Designing a minibinder against the thioesterase YigI

The target is the bacterial medium/long-chain acyl-CoA thioesterase YigI.

Target sequence: MNPPQTLPPYAHLLGCTIERTPDGVPELILPFADDVIGRPGFLHGGAIAGLLEVAAIAMLAHGLEEEGGGRIKPVTVTVDFMRGGRDHTTRAAARIVRLGRRIANVEAIAWQDDRDRPIAAARMTYRISRPEPVLSE

Starting minibinder: GTSYYRVTVTMENTSPDSGRGRITITLERDDDDDDDDDFVDDLFFFLLFFFFDAFERLENVPFLATVVFDVPVE

Computed backbone of the complex, before any changes:
């Protein structure tokens, strides 16, 4: 399990939690609560966008573990809001589209009842800074 | 410090009645010190929340709006 303490502080403000497959692939869960309501009966778009970002960062961090980790810095995010979130639990997951030496591309979706009908989707570009190998010998 | 992030936010409202839209946030750092600061993650979350709230408050907003501004790094 990725320790919950490595999540960004705003993940705690959102009230989201993380589930992982046996292989460690993360899925983020955001319960419906008054704190995340935008318009009556609908989730705040910022909460949905934040959930997508946490999902993307968690997935990229997971992908970097086998390479010795690295710092992840956002460069660009685009969020498409496709339909309003209702008073249900919202889930988000991401996939790494490309994991390069210094740049990664990640995509994420958020859904409620049906993963094939997401309420929002996002595409991200991240800069990765990896530890340099020790060369003194 | 003299470091800053140049923030570009593009907001597109495809239908004011449906709540459909697209928000793009791009962060560019114009100095040498981009490896050491967790500031950017907190900034990014705040920008998502702030601009989505502002977007919803501007009824009948144009289909596309772009703002550019600098945020100092602390």
């Amino acid at each position: 399990m990725n320790p919950p303490q490595t999540l960004p502080p705003y993940a705690h403000l959102l009230g989201c939690t993380i589930e992982r497959t046996p292989d460690g692939v993360p899925e983020l869960i955001l319960p419906f609560a008054d704190d995340v309501i935008g318009r009556p009966g609908f989730l705040h778009g910022g909460a949905i966008a934040g959930l997508l970002e946490v999902a993307a960062i968690a997935m990229l961090a997971h992908g970097l573990e086998e390479e010795g980790g690295g710092r992840i810095k956002p460069v660009t995010v685009t969020v498409d809001f496709m339909r309003g979130g209702r008073d249900h639990t919202t889930r988000a997951a991401a996939r790494i589209v490309r994991l390069g030496r210094r740049i990664a591309n990640v995509e994420a979706i958020a859904w409620q009842d049906d993963r094939d009908r997401p309420i929002a989707a996002a595409r991200m570009t991240y800069r990765i800074s990896r530890p340099e190998p020790v060369l003194s010998e | 410090g003299t470091s800053y992030y140049r923030v570009t936010v593009t907001m597109e409202n495809t239908s004011p009645d449906s709540g459909r839209g697209r928000i793009t946030i791009t962060l560019e750092r114009d100095d040498d010190d981009d490896d050491d600061d967790d500031f950017v993650d907190d900034l990014f979350f705040f920008l998502l929340f702030f601009f989505f709230d502002a977007f919803e408050r501007l009824e009948n907003v144009p289909f596309l709006a772009t703002v550019v501004f600098d945020v100092p790094v602390e």

All structures and outcomes here come from computational prediction, and none has been measured.

Under L48F, binding to the target is predicted to be far better. Leu48, on the binder's helix, packs against the target's Ala49, while phenylalanine also reaches Val77 and Val79 on a target strand. The larger ring probably fills hydrophobic space that leucine leaves open. Farther off, the binder gains contacts with the target's Pro8, Pro9 and Tyr10, though its Phe44 loses the target's Glu53. This design becomes the reference.

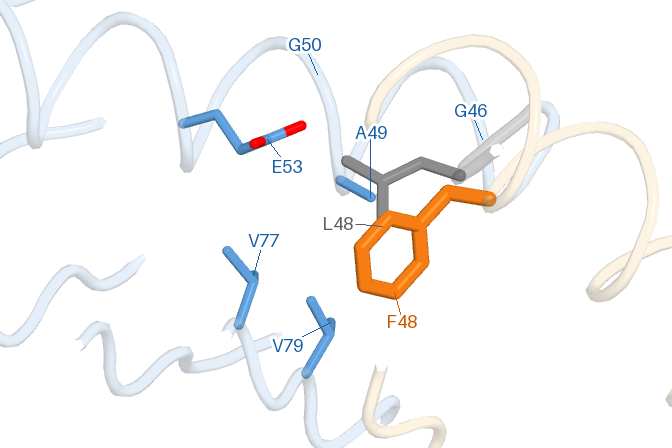
L48F near the target's Ala49, Val77 and Val79, with the old side chain in gray, the new one in orange and target residues in blue. In every panel, a dashed line is a polar contact in that particular model; the description keeps to bonds found in a majority of the models.

F45M is evaluated for its effect on binding, and the computed call is neutral. The helix residue Phe45 lies against the target's Tyr10, Leu14 and Gly50, and methionine holds on to only Tyr10. The ring's extra reach apparently adds little, and the reference stands.

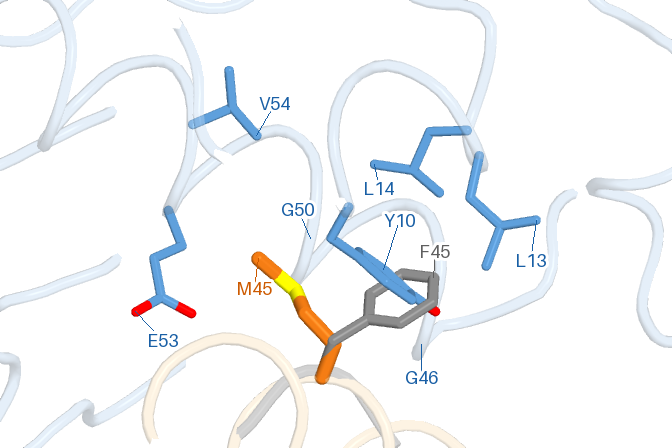
F45M with the target's Tyr10, Leu14 and Gly50.

Were the binder to take on D53Y, the expected result would be a loss of binding. Asp53, further along the binder's helix, hydrogen bonds to His44 in a target loop, whereas tyrosine finds no stable partner. A short carboxylate seems well placed to meet the histidine in a way the bulky phenol cannot copy. Asp53 stays.

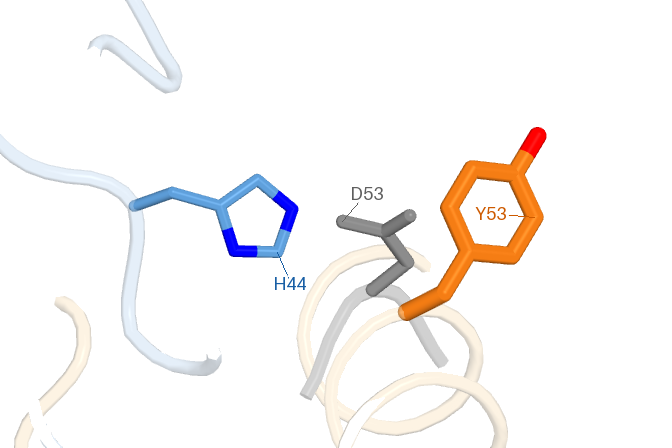
D53Y beside the target's His44.

Once E56D is made, the binder is predicted to grip the target more loosely than the reference does. Glu56, on the helix, both packs against the target's Arg39 and forms a salt bridge with it. Aspartate keeps the bridge and adds a hydrogen bond involving the backbone, but the packing goes, as does the contact between the binder's Asp41 and the target's Tyr10. Length seems to matter here as well as charge, and glutamate is retained.

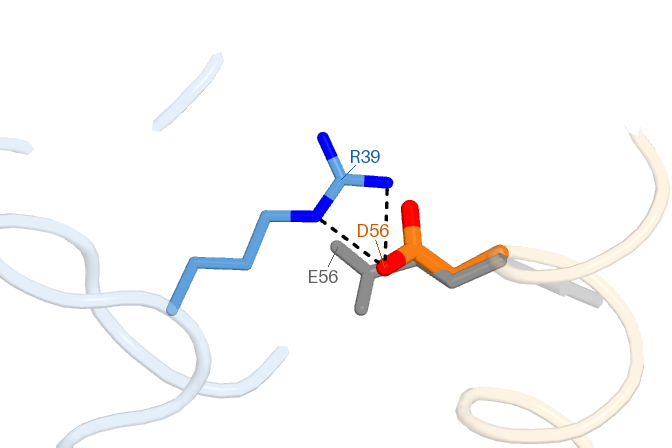
E56D beside the target's Arg39.

Under D41Q, modelled binding is better. The helix residue Asp41 rests on the target's Pro8 and Tyr10. Glutamine keeps Pro8, gives up Tyr10, and reaches Ile57 and Pro74 while hydrogen bonding to the backbone of Ile72. A longer, neutral side chain plausibly suits these nonpolar neighbors, and its amide can donate a hydrogen bond, which a carboxylate cannot. The binder's Asp33 and Asp37 also pick up the target's Lys73 and Arg71, respectively. This is the new reference.

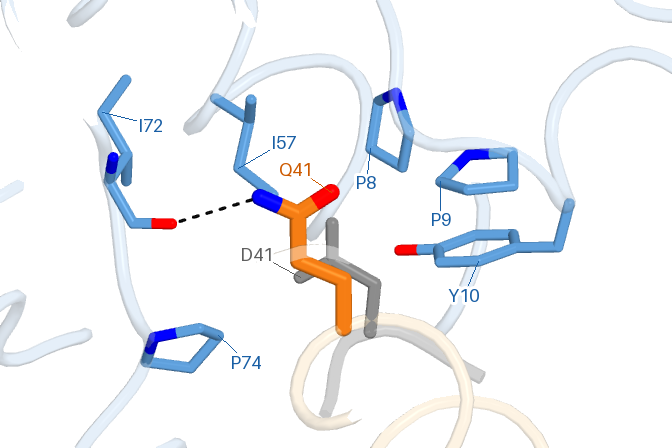
D41Q among the target's Pro8, Tyr10, Ile57, Ile72 and Pro74.

For R20Y, the predicted effect on binding is neutral. Arg20, on the binder strand that pairs with the target, leans on the target's Met82, and tyrosine does the same. Either side chain can offer a methionine some nonpolar surface, and the charge appears dispensable. The edit is not kept.

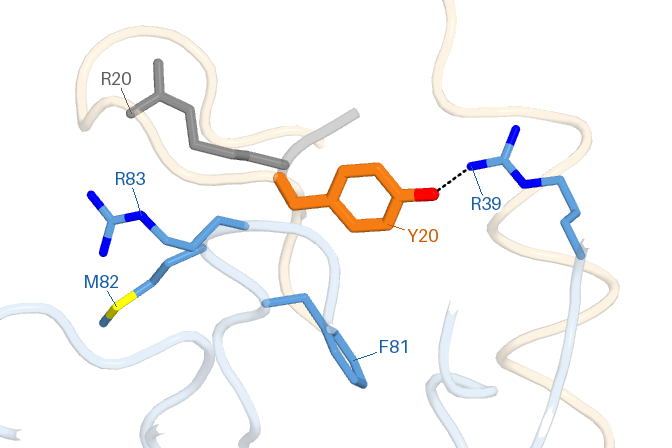
R20Y near the target's Phe81 and Met82.

Were the binder to take on D42N+F49W, we would expect essentially no change in binding. Both sites are on its helix. Asn42 touches the target's Pro9 just as Asp42 does. Trp49 keeps the phenylalanine's packing on the target's His44, Gly46 and Ala47 and adds a hydrogen bond to His44, while the binder's Glu59 loses a salt bridge to the target's Arg39. These changes may offset one another or may each be small. Neither edit is carried forward.

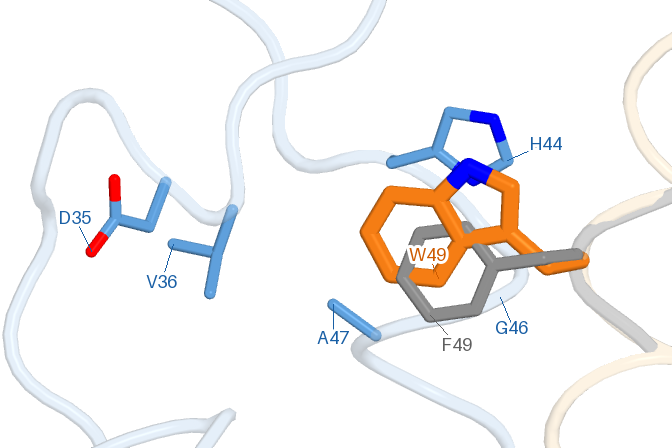
F49W with the target's His44, Gly46 and Ala47.

Once I23R+D37N is made, the binder is predicted to hold the target far more loosely than the reference does. In the reference, the binder's Ile23 pairs backbone to backbone with the target's Val79 and packs on Phe81, while Asp37, on the helix, packs and forms a salt bridge with the target's Arg71. The variant cannot be placed reliably on the target, so its contacts are unknown. Forcing a charge into a hydrophobic strand position is a plausible cause, but the salt bridge is removed too, and the effects cannot be separated. Both edits are dropped.

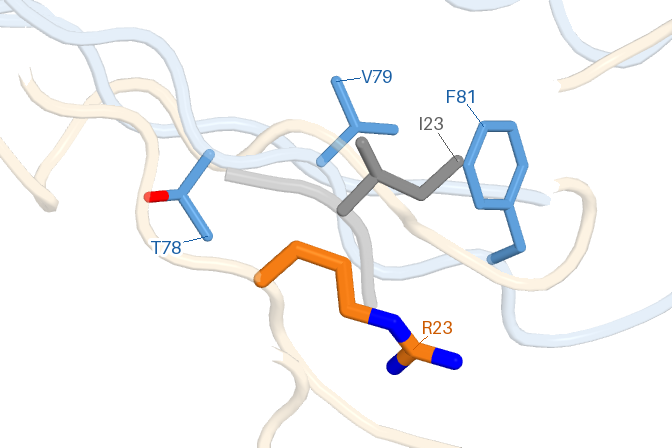
I23R laid onto the reference's pose, near the target's Val79 and Phe81.

Under F44A, predicted binding is about the same. Phe44, on the binder's helix, covers the target's Pro74, Val75 and Val77, whereas alanine only grazes Glu53 and Pro74. The binder's Leu27 now meets Pro74, which may partly compensate, although its Gln41 loses that contact and its Arg22 stops packing on the target's Asp80. The contacts do not fully explain why losing a whole ring costs so little. The reference is unchanged.

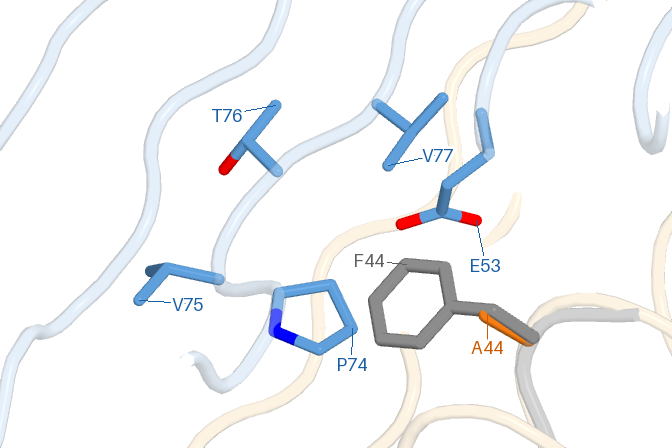
F44A with the target's Glu53, Pro74, Val75 and Val77.

D37T+F44M is assessed next, and the computed call on binding is favorable. Threonine gives up the aspartate's packing and salt bridge with the target's Arg71 and rests on Lys73, while the binder's Asp34 takes over the packing on Arg71. Met44 keeps the target's Pro74 and Val77 and exchanges Val75 for Glu53, and the binder's Arg20 slips off the target's Met82. Flexible methionine may fit this surface better than a rigid ring, but the gain can be assigned only to the pair. Both edits enter the reference.

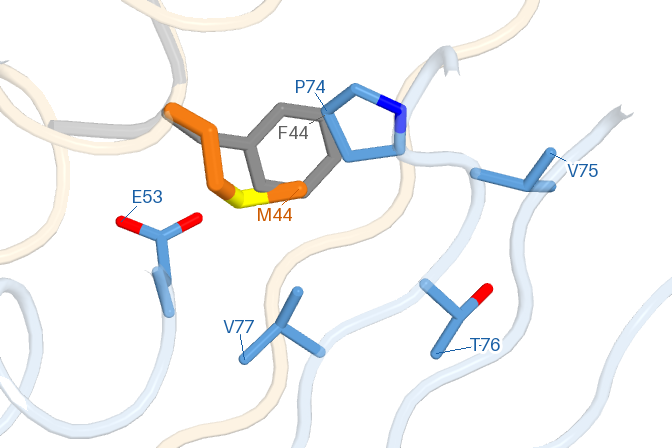
F44M with the target's Glu53, Pro74, Val75 and Val77.

Were the binder to take on V40A, the prediction is no real change in binding. Alanine at this helix position touches the target's Lys73 and Pro74 just as valine does, so a methyl group seems sufficient. The binder's Thr37 loses Lys73, and its Asp38 gains the target's Pro9. Val40 stays.

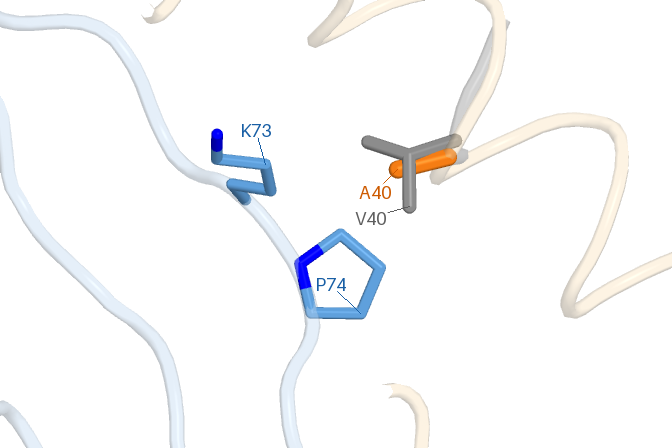
V40A beside the target's Lys73 and Pro74.

Once F49W is made on its own, the binder is expected to grip about as tightly as the reference does. The indole again preserves the packing on the target's His44, Gly46 and Ala47 and hydrogen bonds to His44. That bond may do little more than replace one to water. Phe49 is retained.

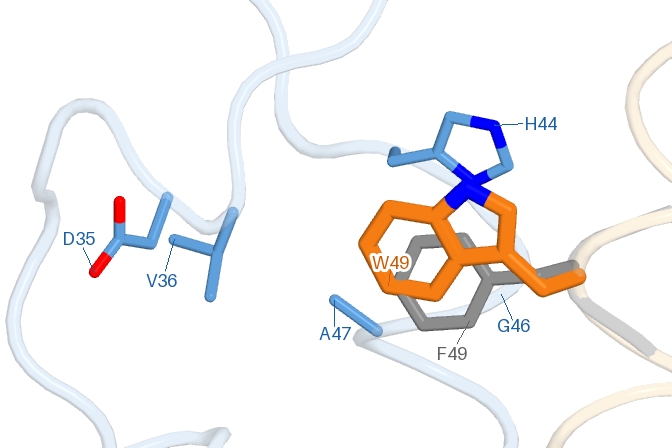
F49W against the target's His44, Gly46 and Ala47.

Under I25K, binding is predicted to be far worse. Ile25 sits in the binder's pairing strand, with its backbone hydrogen bonded to the target's Val77. Lysine preserves that pairing and even forms a salt bridge with the target's Glu53, but the binder's Met44 loses Glu53 and its Asp34 loses the target's Arg71. The likely trouble is replacing a branched, strand-favoring hydrophobe with a charge that is costly to bury, a cost the salt bridge may not repay. The edit is discarded.

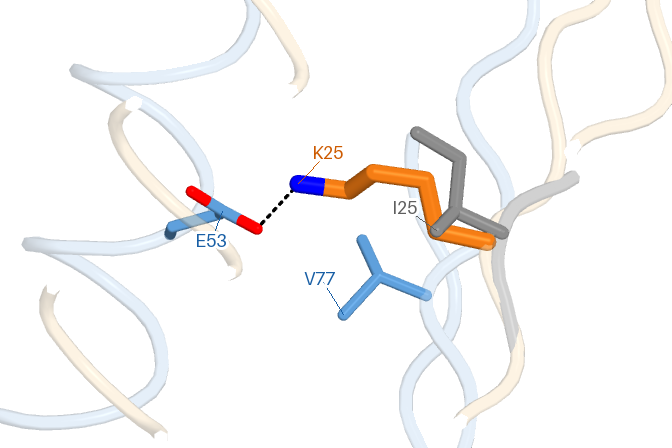
I25K near the target's Glu53 and Val77.

For F49W+F52S, the computed verdict on binding is neutral. Trp49 makes the same contacts as before. Phe52, on the binder's helix, packs on the target's His44, Gly45 and Phe81, while serine keeps only Gly45 and hydrogen bonds to the backbone of Gly46. Since F49W alone is neutral, the ring at 52 appears replaceable, at least alongside tryptophan, perhaps because the new bond offsets the lost packing. Neither edit is adopted.

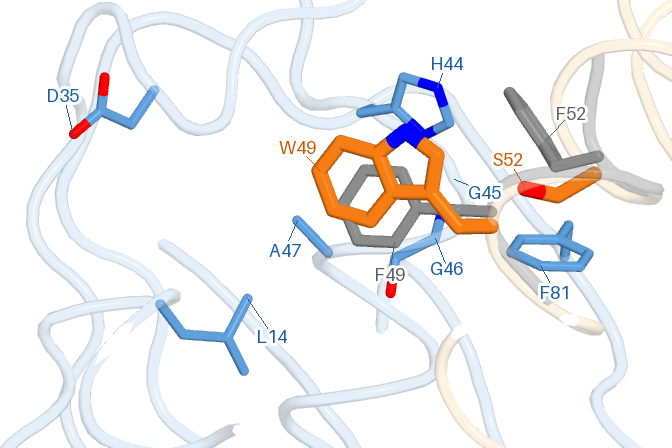
F49W+F52S with the target's His44, Gly45, Gly46, Ala47 and Phe81.

Were the binder to take on T37L, modelled binding would be about the same. Leucine extends the threonine's contact with the target's Lys73 to include Arg71, while the binder's Gln41 trades the target's Ile57 for Pro8. Extra packing against such flexible, charged side chains may be worth little. Thr37 stays.

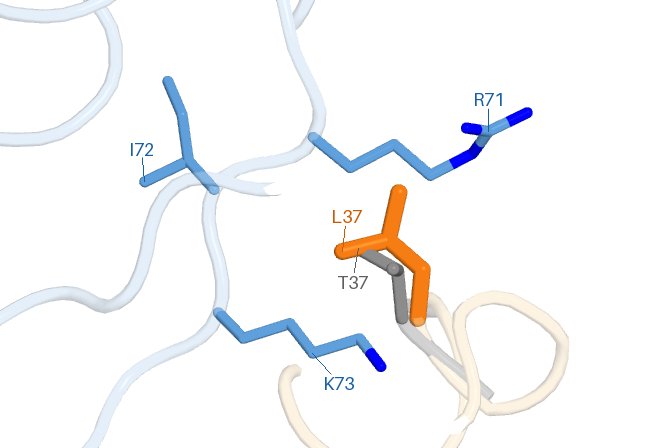
T37L beside the target's Arg71 and Lys73.

Once F45L is made, the binder is predicted to hold on about as tightly as the reference does. Like methionine, leucine keeps the target's Tyr10 and lets go of Leu14 and Gly50. A moderately large hydrophobe against Tyr10 seems to be enough, and the reference stands.

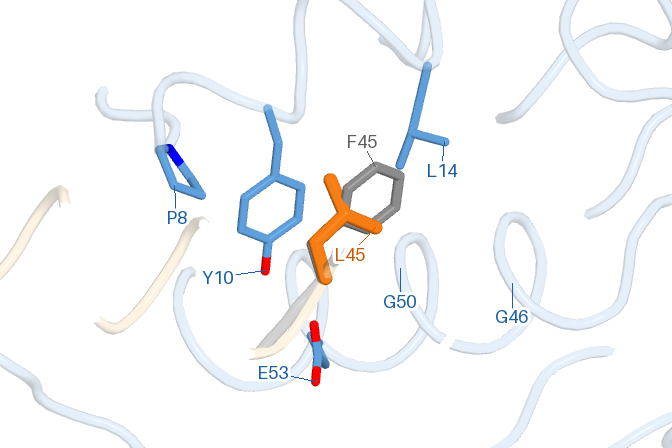
F45L with the target's Tyr10, Leu14 and Gly50.

Under F48Y, predicted binding is worse. Tyrosine keeps the target's Ala49 and Val77, adds Gly50 and Glu53, and hydrogen bonds to Glu53, but it loses Val79. Nearby packing suffers too, as the binder's Ile23, Met44 and Phe45 lose the target's Phe81, Glu53 and Gly50, respectively. The hydroxyl probably shifts the ring out of its hydrophobic seat, so Phe48 is kept.

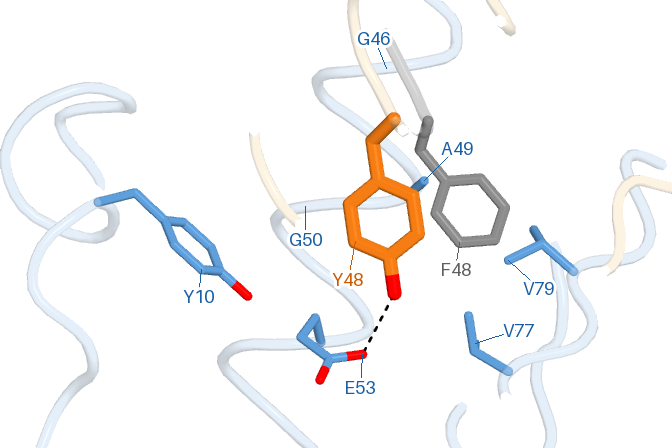
F48Y among the target's Ala49, Gly50, Glu53, Val77 and Val79.

The best design overall carries D37T+D41Q+F44M+L48F. It is predicted to bind far better than the starting design, and its interface is modelled with confidence.

Final minibinder: GTSYYRVTVTMENTSPDSGRGRITITLERDDDDDDDTDFVQDLMFFLFFFFFDAFERLENVPFLATVVFDVPVE

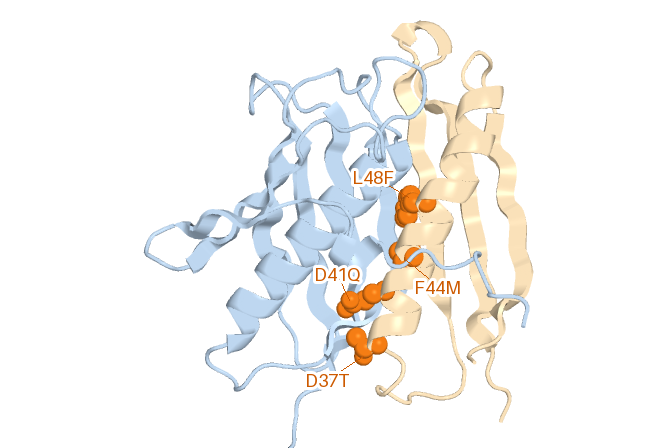
The final complex, with the target in pale blue, the binder in pale orange and the side chains that differ from the start as orange spheres.

The predictions favor a binder that pairs a strand, through its residues 21, 23, 25 and 27, with the target's backbone from Phe81 to Val75, and lays a helix alongside. They favor keeping isoleucine at binder position 25, and probably at 23, though that site is changed only as part of a pair. On the helix, phenylalanine at 48 suits the target's Ala49, Val77 and Val79 better than leucine or tyrosine does. Glutamine at 41 reaches the target's Ile57 and the Ile72 backbone, and Thr37 with Met44 is favored as a combination. Toward the helix's far end, the predictions prefer aspartate at 53 for the target's His44 and the full length of glutamate at 56 for its Arg39.

Binder positions 20, 40, 45, 49 and 52 tolerate the substitutions tried, with no predicted gain. What the predictions disfavor is positive charge at the strand's hydrophobic positions, a hydroxyl on the ring at 48, a bulky ring at 53 and a shorter acid at 56. The target's Glu53 is a poor lure, since the designs that win a salt bridge or hydrogen bond to it from 25 or 48 are both predicted to bind worse.